Biochemist: The target is a NUDIX domain-containing protein from Actinomycetes.

Target sequence: VVLPYDTGRGRVLLTRQFRYPAYVNDHPDGMLVEAAAGLLDADDPTAAVRRESAEELGVTLGPLTRVLAAYMSPGSVTERLHFFAAPYTPADRTGPGGGLEEDGEDIEVLEVPFSEALAMTRDGRIADGKTILLLQWAALDGPFAPGAGAA

Starting binder: DHELIRQAREIIRQYRYGQITFAELTENLFDLFDEFGYPISYLATSKKGNLRIYDSDGNMLLHENIKKV

Computed backbone of the complex, before any changes:
Amino acid sequence: VVLPYDTGRGRVLLTRQFRYPAYVNDHPDGMLVEAAAGLLDADDPTAAVRRESAEELGVTLGPLTRVLAAYMSPGSVTERLHFFAAPYTPADRTGPGGGLEEDGEDIEVLEVPFSEALAMTRDGRIADGKTILLLQWAALDGPFAPGAGAA
Amino acid sequence: DHELIRQAREIIRQYRYGQITFAELTENLFDLFDEFGYPISYLATSKKGNLRIYDSDGNMLLHENIKKV
């Protein structure tokens, strides 16, 4: 899971896609706003994150920061998610994203002002747990925290 | 606002004809909507060439095709 950020413009990149379980639980249109997530690459997680970001988001990432690893639903799912953040600049956005043409998925790439993304985690417009975690981390201890760094 | 939409469509046209980059497209749209008093809550794009702009109330302010010519 990765949160691309641009502190110079105060922006983040997220996805929006259909999730059947959310749809059957009356989430509007079943469309969830999520931080980009992809298949784990057992050999090179960093390369996997960069490849997924280029394919899914249309962005070339700067240096990756490993944020944390966490279980999301350990009573039902054994998967532990690995969380990353990385800077991007306007020039790093090479296209609209949305995945590979041969995939049948309708993924939207969202560019969102960070203050709005954080507000969305508080009012329910973002209801995905991994995404709330990354956005609130970014505000608390991450690139958008007050006085970012030790100074 | 009819003038906002007209100017937004011109920026999109510039992108579609290769006159500006994707980054310039998105930056110019954010700036334009701020200028007119309609700050963007999020700007969404897809591989099918849809571009959508929303305000914080969930109203869709713009829906256009951005596929390159």
């Amino acid at each position: 899971v990765v949160l691309p950020y641009d502190t110079g413009r105060g922006r983040v990149l997220l996805t929006r896609q259909f999730r059947y379980p959310a749809y059957v639980n009356d989430h509007p249109d079943g469309m969830l706003v999520e931080a980009a997530a992809g298949l784990l690459d057992a050999d090179d997680p960093t390369a996997a994150v960069r490849r997924e970001s280029a394919e899914e988001l249309g962005v070339t990432l700067g240096p990756l920061t490993r944020v944390l690893a966490a279980y999301m639903s350990p009573g039902s799912v054994t998967e532990r998610l690995h969380f990353f953040a990385a800077p991007y600049t306007p020039a790093d956005r090479t296209g609209p994203g949305g995945g590979l043409e041969e995939d049948g998925e309708d993924i939207e790439v969202l560019e969102v002002p960070f203050s709005e993304a954080l507000a969305m985690t508080r009012d329910g417009r973002i209801a995905d747990g991994k995404t709330i975690l990354l956005l609130q981390w970014a505000a608390l201890d991450g690139p958008f925290a007050p006085g970012a760094g030790a100074a | 606002d009819h003038e906002l939409i007209r100017q937004a469509r011109e920026i999109i046209r510039q992108y579609r004809y290769g006159q500006i980059t994707f980054a310039e497209l998105t930056e110019n749209l954010f700036d334009l909507f701020d200028e007119f008093g309609y700050p963007i809550s999020y700007l969404a794009t897809s591989k099918k060439g849809n571009l959508r702009i929303y305000d914080s109330d969930g109203n869709m302010l713009l829906h256009e095709n951005i596929k390159k010519v």

Every structure and outcome here reflects how a prediction model sees the interface, and none comes from the bench.

What do the binder changes A23L and S41F do in the first round?

Structural biologist: The calculation strongly disfavors them. Originally, helix residue A23 rests against target P90, and strand residue S41 hydrogen-bonds to target E116. Phenylalanine cannot make that bond, and both replacements are bulkier, but the variant has no reliable placement to inspect.

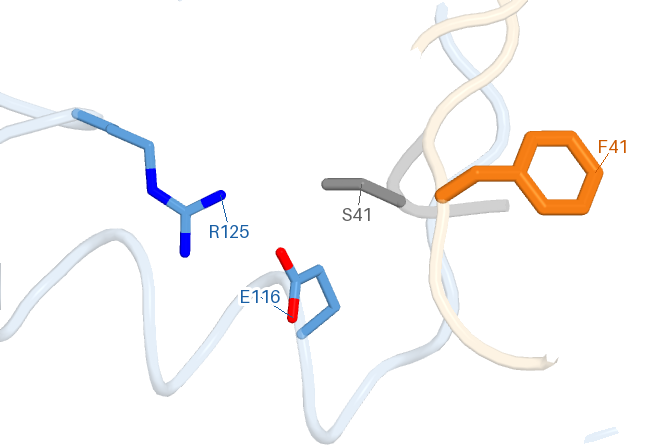
S41F near target E116 and R125, with the variant overlaid on the earlier pose: old side chain gray, new orange, target residues blue. Dashes in these pictures mark polar contacts in a single prediction; the text counts only contacts that most of the models share.

Biochemist: What about F22M, E27R and I40Q?

Structural biologist: They are predicted to weaken binding. In the binder's second helix, M22 keeps target R93 and G95 but loses P96, while R27 gives up a salt bridge to target R9, probably because both are now positive. Loop residue Q40 gains a hydrogen bond to target S115, but neighboring S41 loses E116.

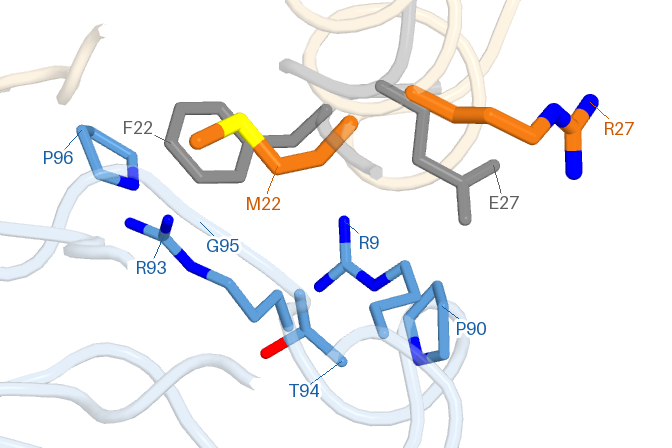
F22M and E27R with target R9, R93, G95 and P96.

Biochemist: And E27D alone?

Structural biologist: The calculation is essentially indifferent. Aspartate keeps the negative charge and the bridge to target R9 and adds one to R11, yet the starting design remains the running best.

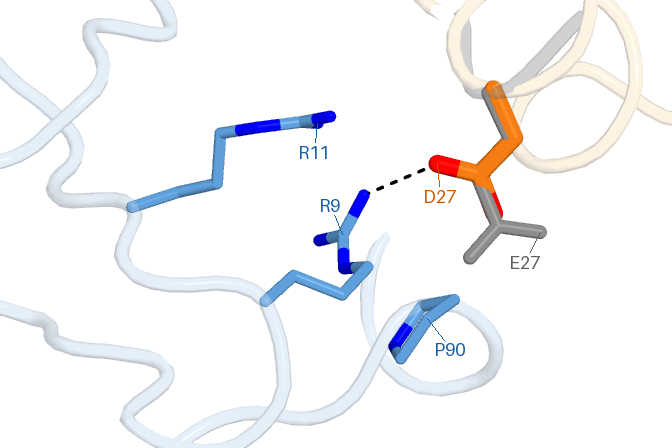
E27D with target R9 and R11.

Biochemist: How do Y42W, S46L and R52V fare?

Structural biologist: They are expected to reduce affinity sharply. On the binder's strands, Y42 lay against target L110 and V112, S46 grazed the target, and R52 paired with target E108. Valine cannot form that salt bridge, but with no dependable pose, the cause stays open.

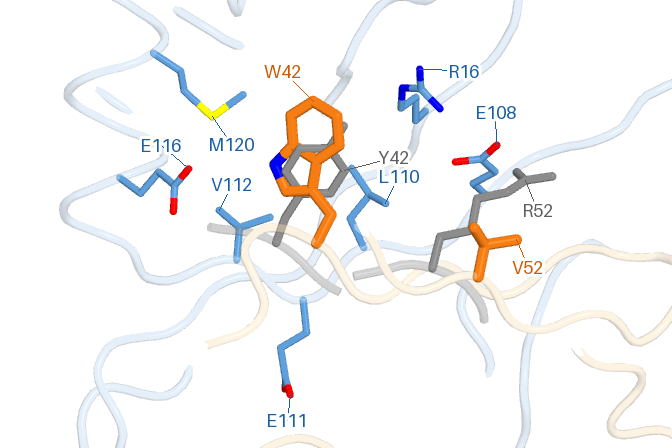
Y42W and R52V with target E108, L110 and V112.

Biochemist: Next, L43I, S46N and K47R?

Structural biologist: These are predicted to strengthen binding, and become the running best. I43 retains the backbone hydrogen bond to target E111, while N46 settles against target E108 and binder A44 picks up L110. Loop residue R47 keeps its backbone bond to target G97, trading lysine's other hydrogen bonds for broader contact along G98, G99 and L100. Closer packing may help, though no single change can take credit.

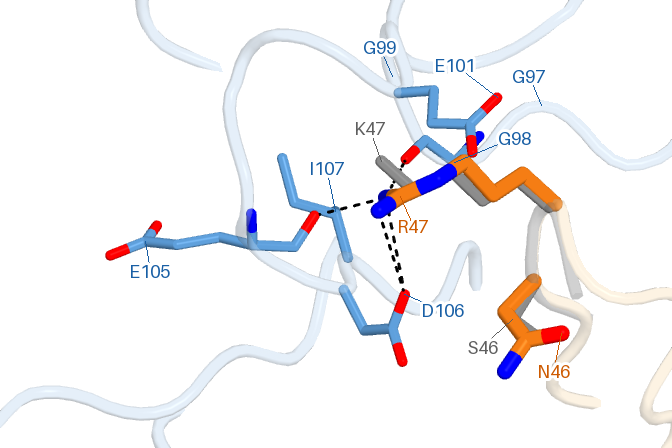
K47R and S46N with target G97, G98, G99 and E101.

Biochemist: What happens with F30H and K48I?

Structural biologist: The calculation disfavors the pair. Helix residue F30 covered target R11 and P113, whereas the more polar histidine only skims R11. In the loop, isoleucine forfeits K48's salt bridge to target D106. Binder A23 and S41 also lose their partners.

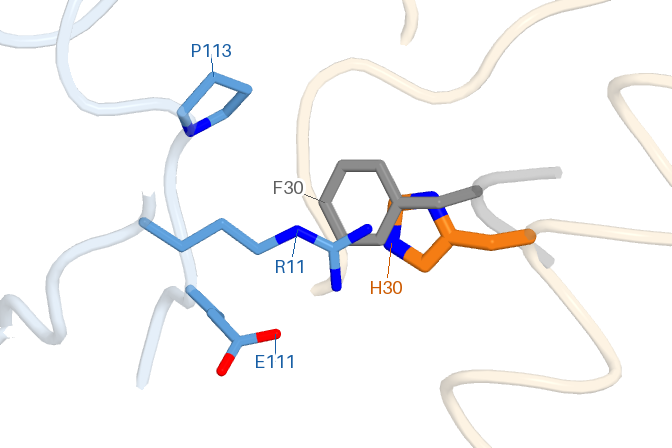
F30H with target R11 and P113.

Biochemist: And A44V, T45Y and K48Y?

Structural biologist: Binding is predicted to weaken greatly, and no trustworthy pose emerges. A44 sat against target E108 and L110, while T45 hydrogen-bonded to the backbones of target P96 and V109. Larger side chains might crowd this strand pairing, and tyrosine cannot replace K48's charge.

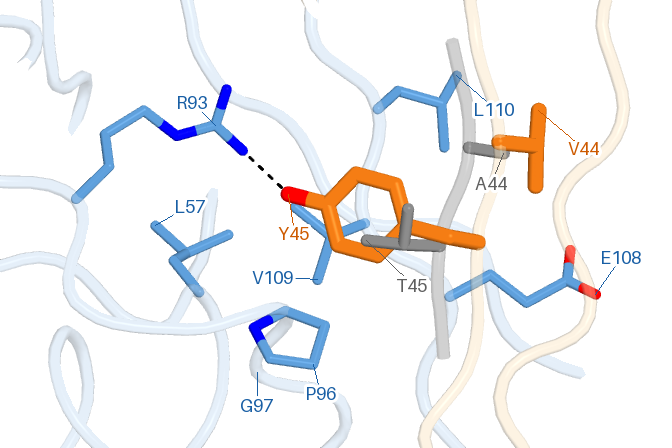
T45Y and A44V with target P96, E108, V109 and L110.

Biochemist: What about D1S with T26V?

Structural biologist: They are expected to enhance affinity, and both carry forward. The contacts don't explain it: the binder's first residue has no lasting partner either way, and helix position 26 still just brushes target R93 and E111.

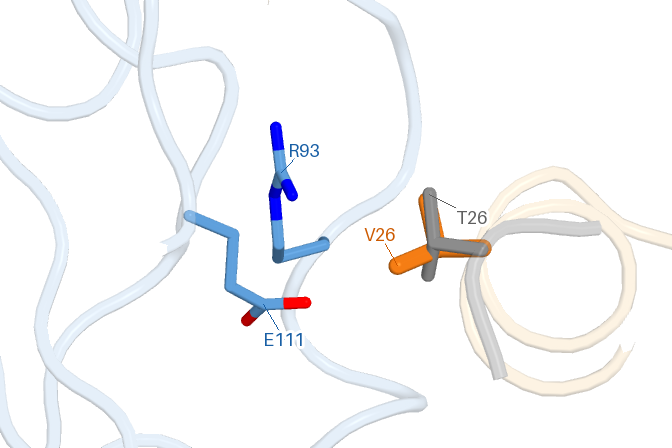
T26V with target R93 and E111.

Biochemist: How does S56N do?

Structural biologist: It is heavily disfavored by the calculation. This loop position keeps its backbone hydrogen bond to target R125, so the contacts leave the drop unexplained.

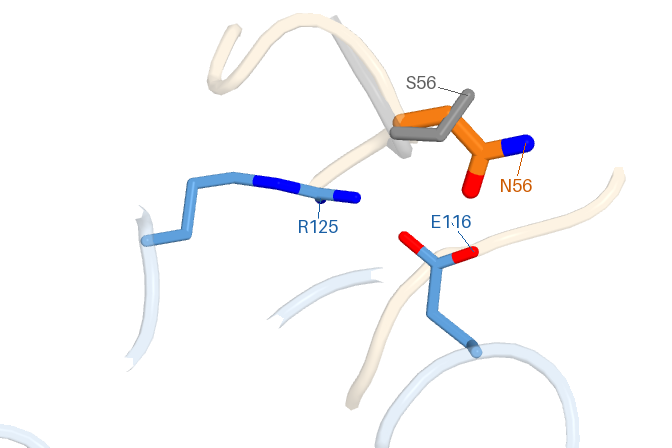
S56N with target E116 and R125.

Biochemist: What does E27D do on the current running best?

Structural biologist: Here it is predicted to strengthen binding, and it is kept. In this background both acids bridge to target R9 and R11, but glutamate also lies near the negative target E111. The shorter aspartate avoids that, plausibly easing a repulsion not seen in the starting design. Binder F22 also gains target T94.

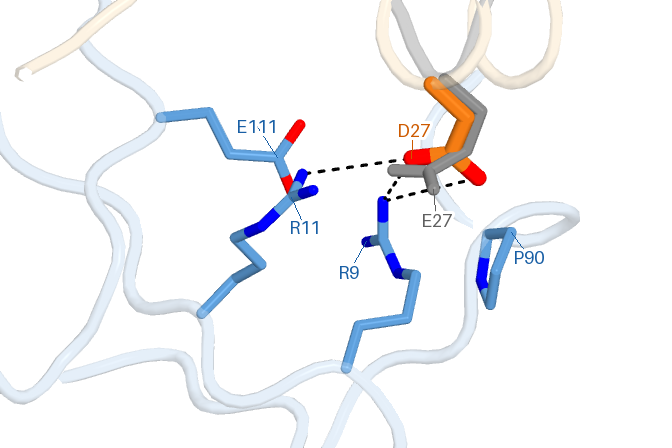
E27D with target R9, R11 and E111.

Biochemist: And M60Q?

Structural biologist: Predicted affinity is about unchanged. Neither side chain in this binder loop engages the target consistently, and M60 stays.

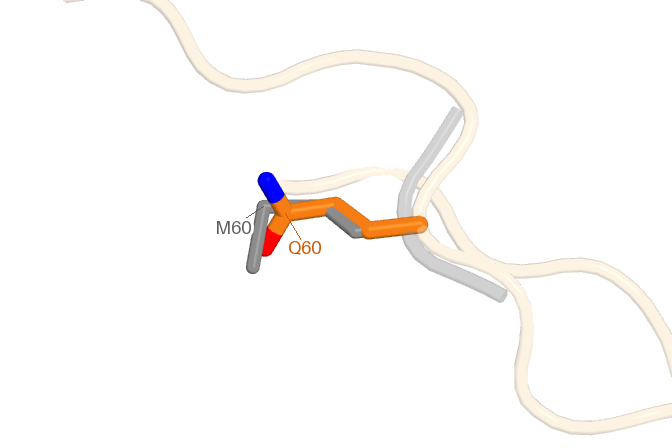
M60Q, with no target residue near enough to draw.

Biochemist: What about I43R?

Structural biologist: A large reduction in affinity is expected. Arginine keeps the backbone bond and adds a salt bridge to target E111, but brings positive charge near target R93. Binder D27 also loses its bridge to R11, and A23 shifts from target P90 to A91, suggesting the helix is displaced.

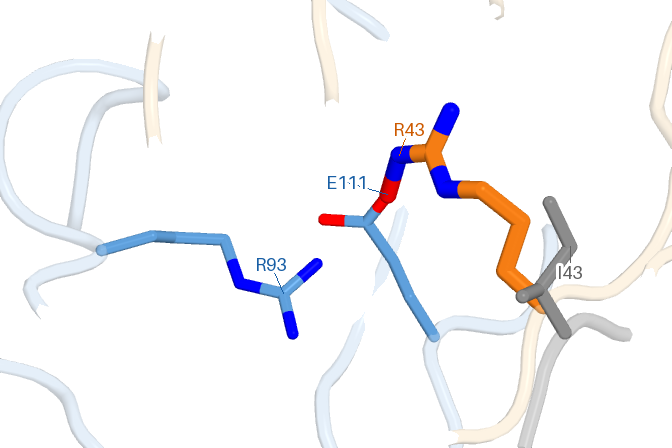
I43R with target R93 and E111.

Biochemist: Then F30Y and S41A?

Structural biologist: The calculation disfavors them by a wide margin and cannot place the binder with confidence. One adds a hydroxyl to the ring that met target R11 and P113, and the other removes the hydroxyl bonded to target E116. Either could be responsible.

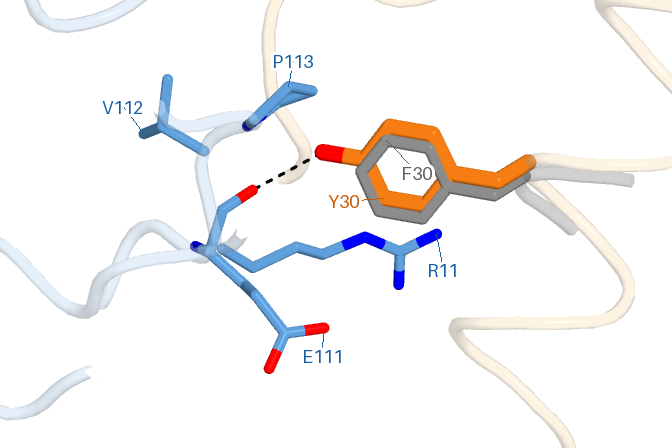
F30Y with target R11 and P113.

Biochemist: How about S41P and R47K?

Structural biologist: They are predicted to weaken binding. Proline still touches target E116 but cannot donate a hydrogen bond. K47 stays on the target's glycine-rich loop, even adding G99 and L100, while binder A44 loses target L110 and S56 loses R125.

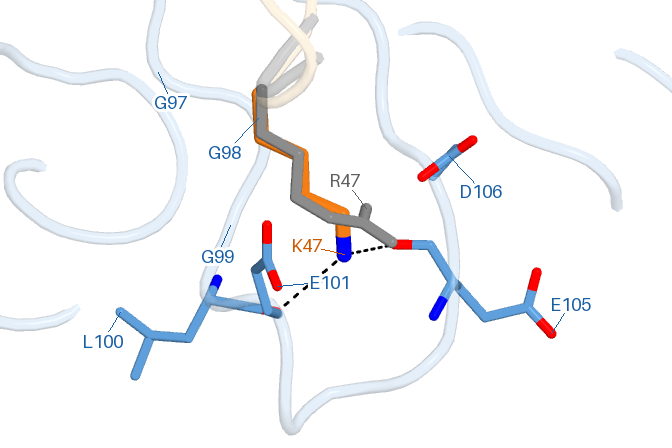
R47K with target G97 through E101 and E105.

Biochemist: And F30L with S56R?

Structural biologist: Affinity is expected to fall steeply. Leucine, lacking the broad ring, loses target P113 and only grazes R9 and R11, while R56 lets go of target R125. Binder A23 loses P90, and D27 its bridge to R11, so the helix seems less well seated.

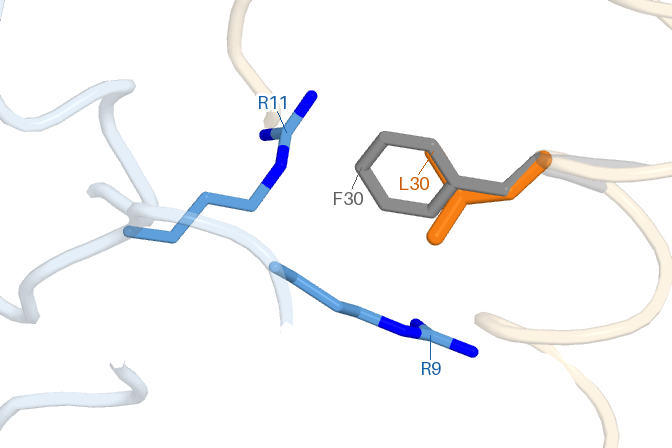
F30L with target R9 and R11, the old binder overlaid on the new pose.

Biochemist: What do A23E, R52H and S56R give?

Structural biologist: The set is disfavored by the calculation. E23 still meets target P90, and R56 now keeps the R125 bond and bridges to target E116. However, H52 replaces the salt bridge to target E108 with a hydrogen bond. That trade, or a charge against proline, may outweigh the gain.

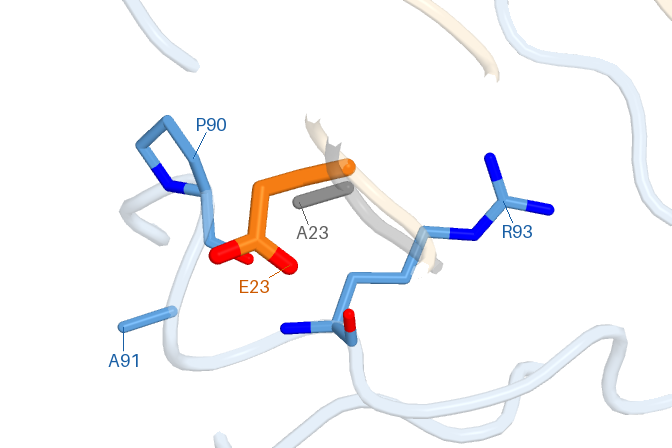
A23E with target P90, A91 and R93.

Biochemist: What about I43T?

Structural biologist: It is predicted to weaken binding substantially. The backbone bond to target E111 survives, and only binder F22's contact with target T94 disappears. Taken with I43R, this suggests the position needs a nonpolar side chain, perhaps to support the binder's own fold.

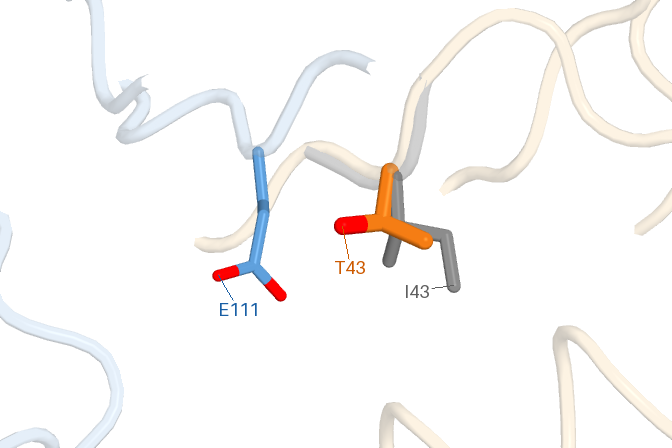
I43T with target E111.

Biochemist: And A44V with R47K?

Structural biologist: The calculation strongly disfavors them. V44 still contacts target E108 and L110, while K47 loses target E101 but gains a hydrogen bond to L100's backbone. These modest differences don't account for so large a drop.

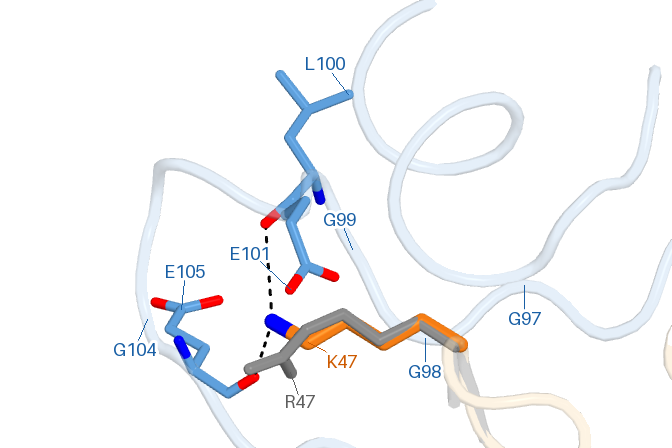
R47K with target G97, G98, L100, E101 and E105.

Biochemist: Which design is best overall?

Structural biologist: The one carrying D1S, T26V, E27D, L43I, S46N and K47R. It has a confidently modelled interface and is predicted to bind far better than the start.

Final binder: SHELIRQAREIIRQYRYGQITFAELVDNLFDLFDEFGYPISYIATNRKGNLRIYDSDGNMLLHENIKKV

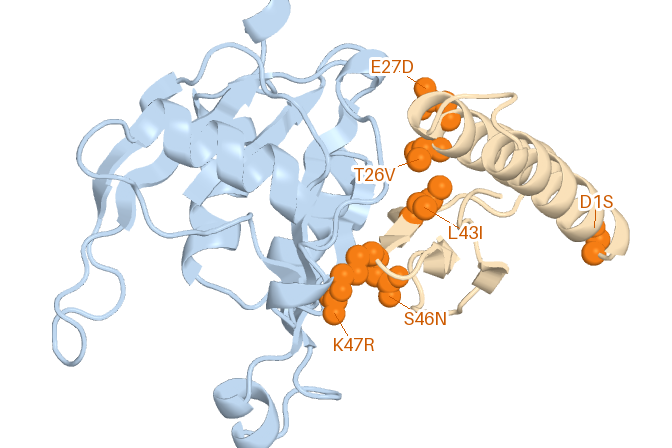
The whole final complex, target pale blue and binder pale orange, with side chains that differ from the start as orange spheres.

Biochemist: So what does this target want from a binder?

Structural biologist: The predictions favor a strand paired with the backbone of target V109 and E111, using nonpolar I43, small A44 and T45, with Y42 against target L110, V112 and M120. Around it, they favor S41's hydroxyl for target E116, N46 and positive R52 at E108, R47 along the glycine-rich loop, and serine at 56 beside R125.

On the binder's helix, they favor aromatic F22 against target R93 through P96, small A23 at P90, a short acid at 27 for R9 and R11, and F30 over R11 and P113. Many of these preferences rest on grouped changes, so they are tentative. The clearest things to avoid are arginine or threonine at binder position 43 and asparagine at 56, each disfavored on its own despite an intact backbone bond.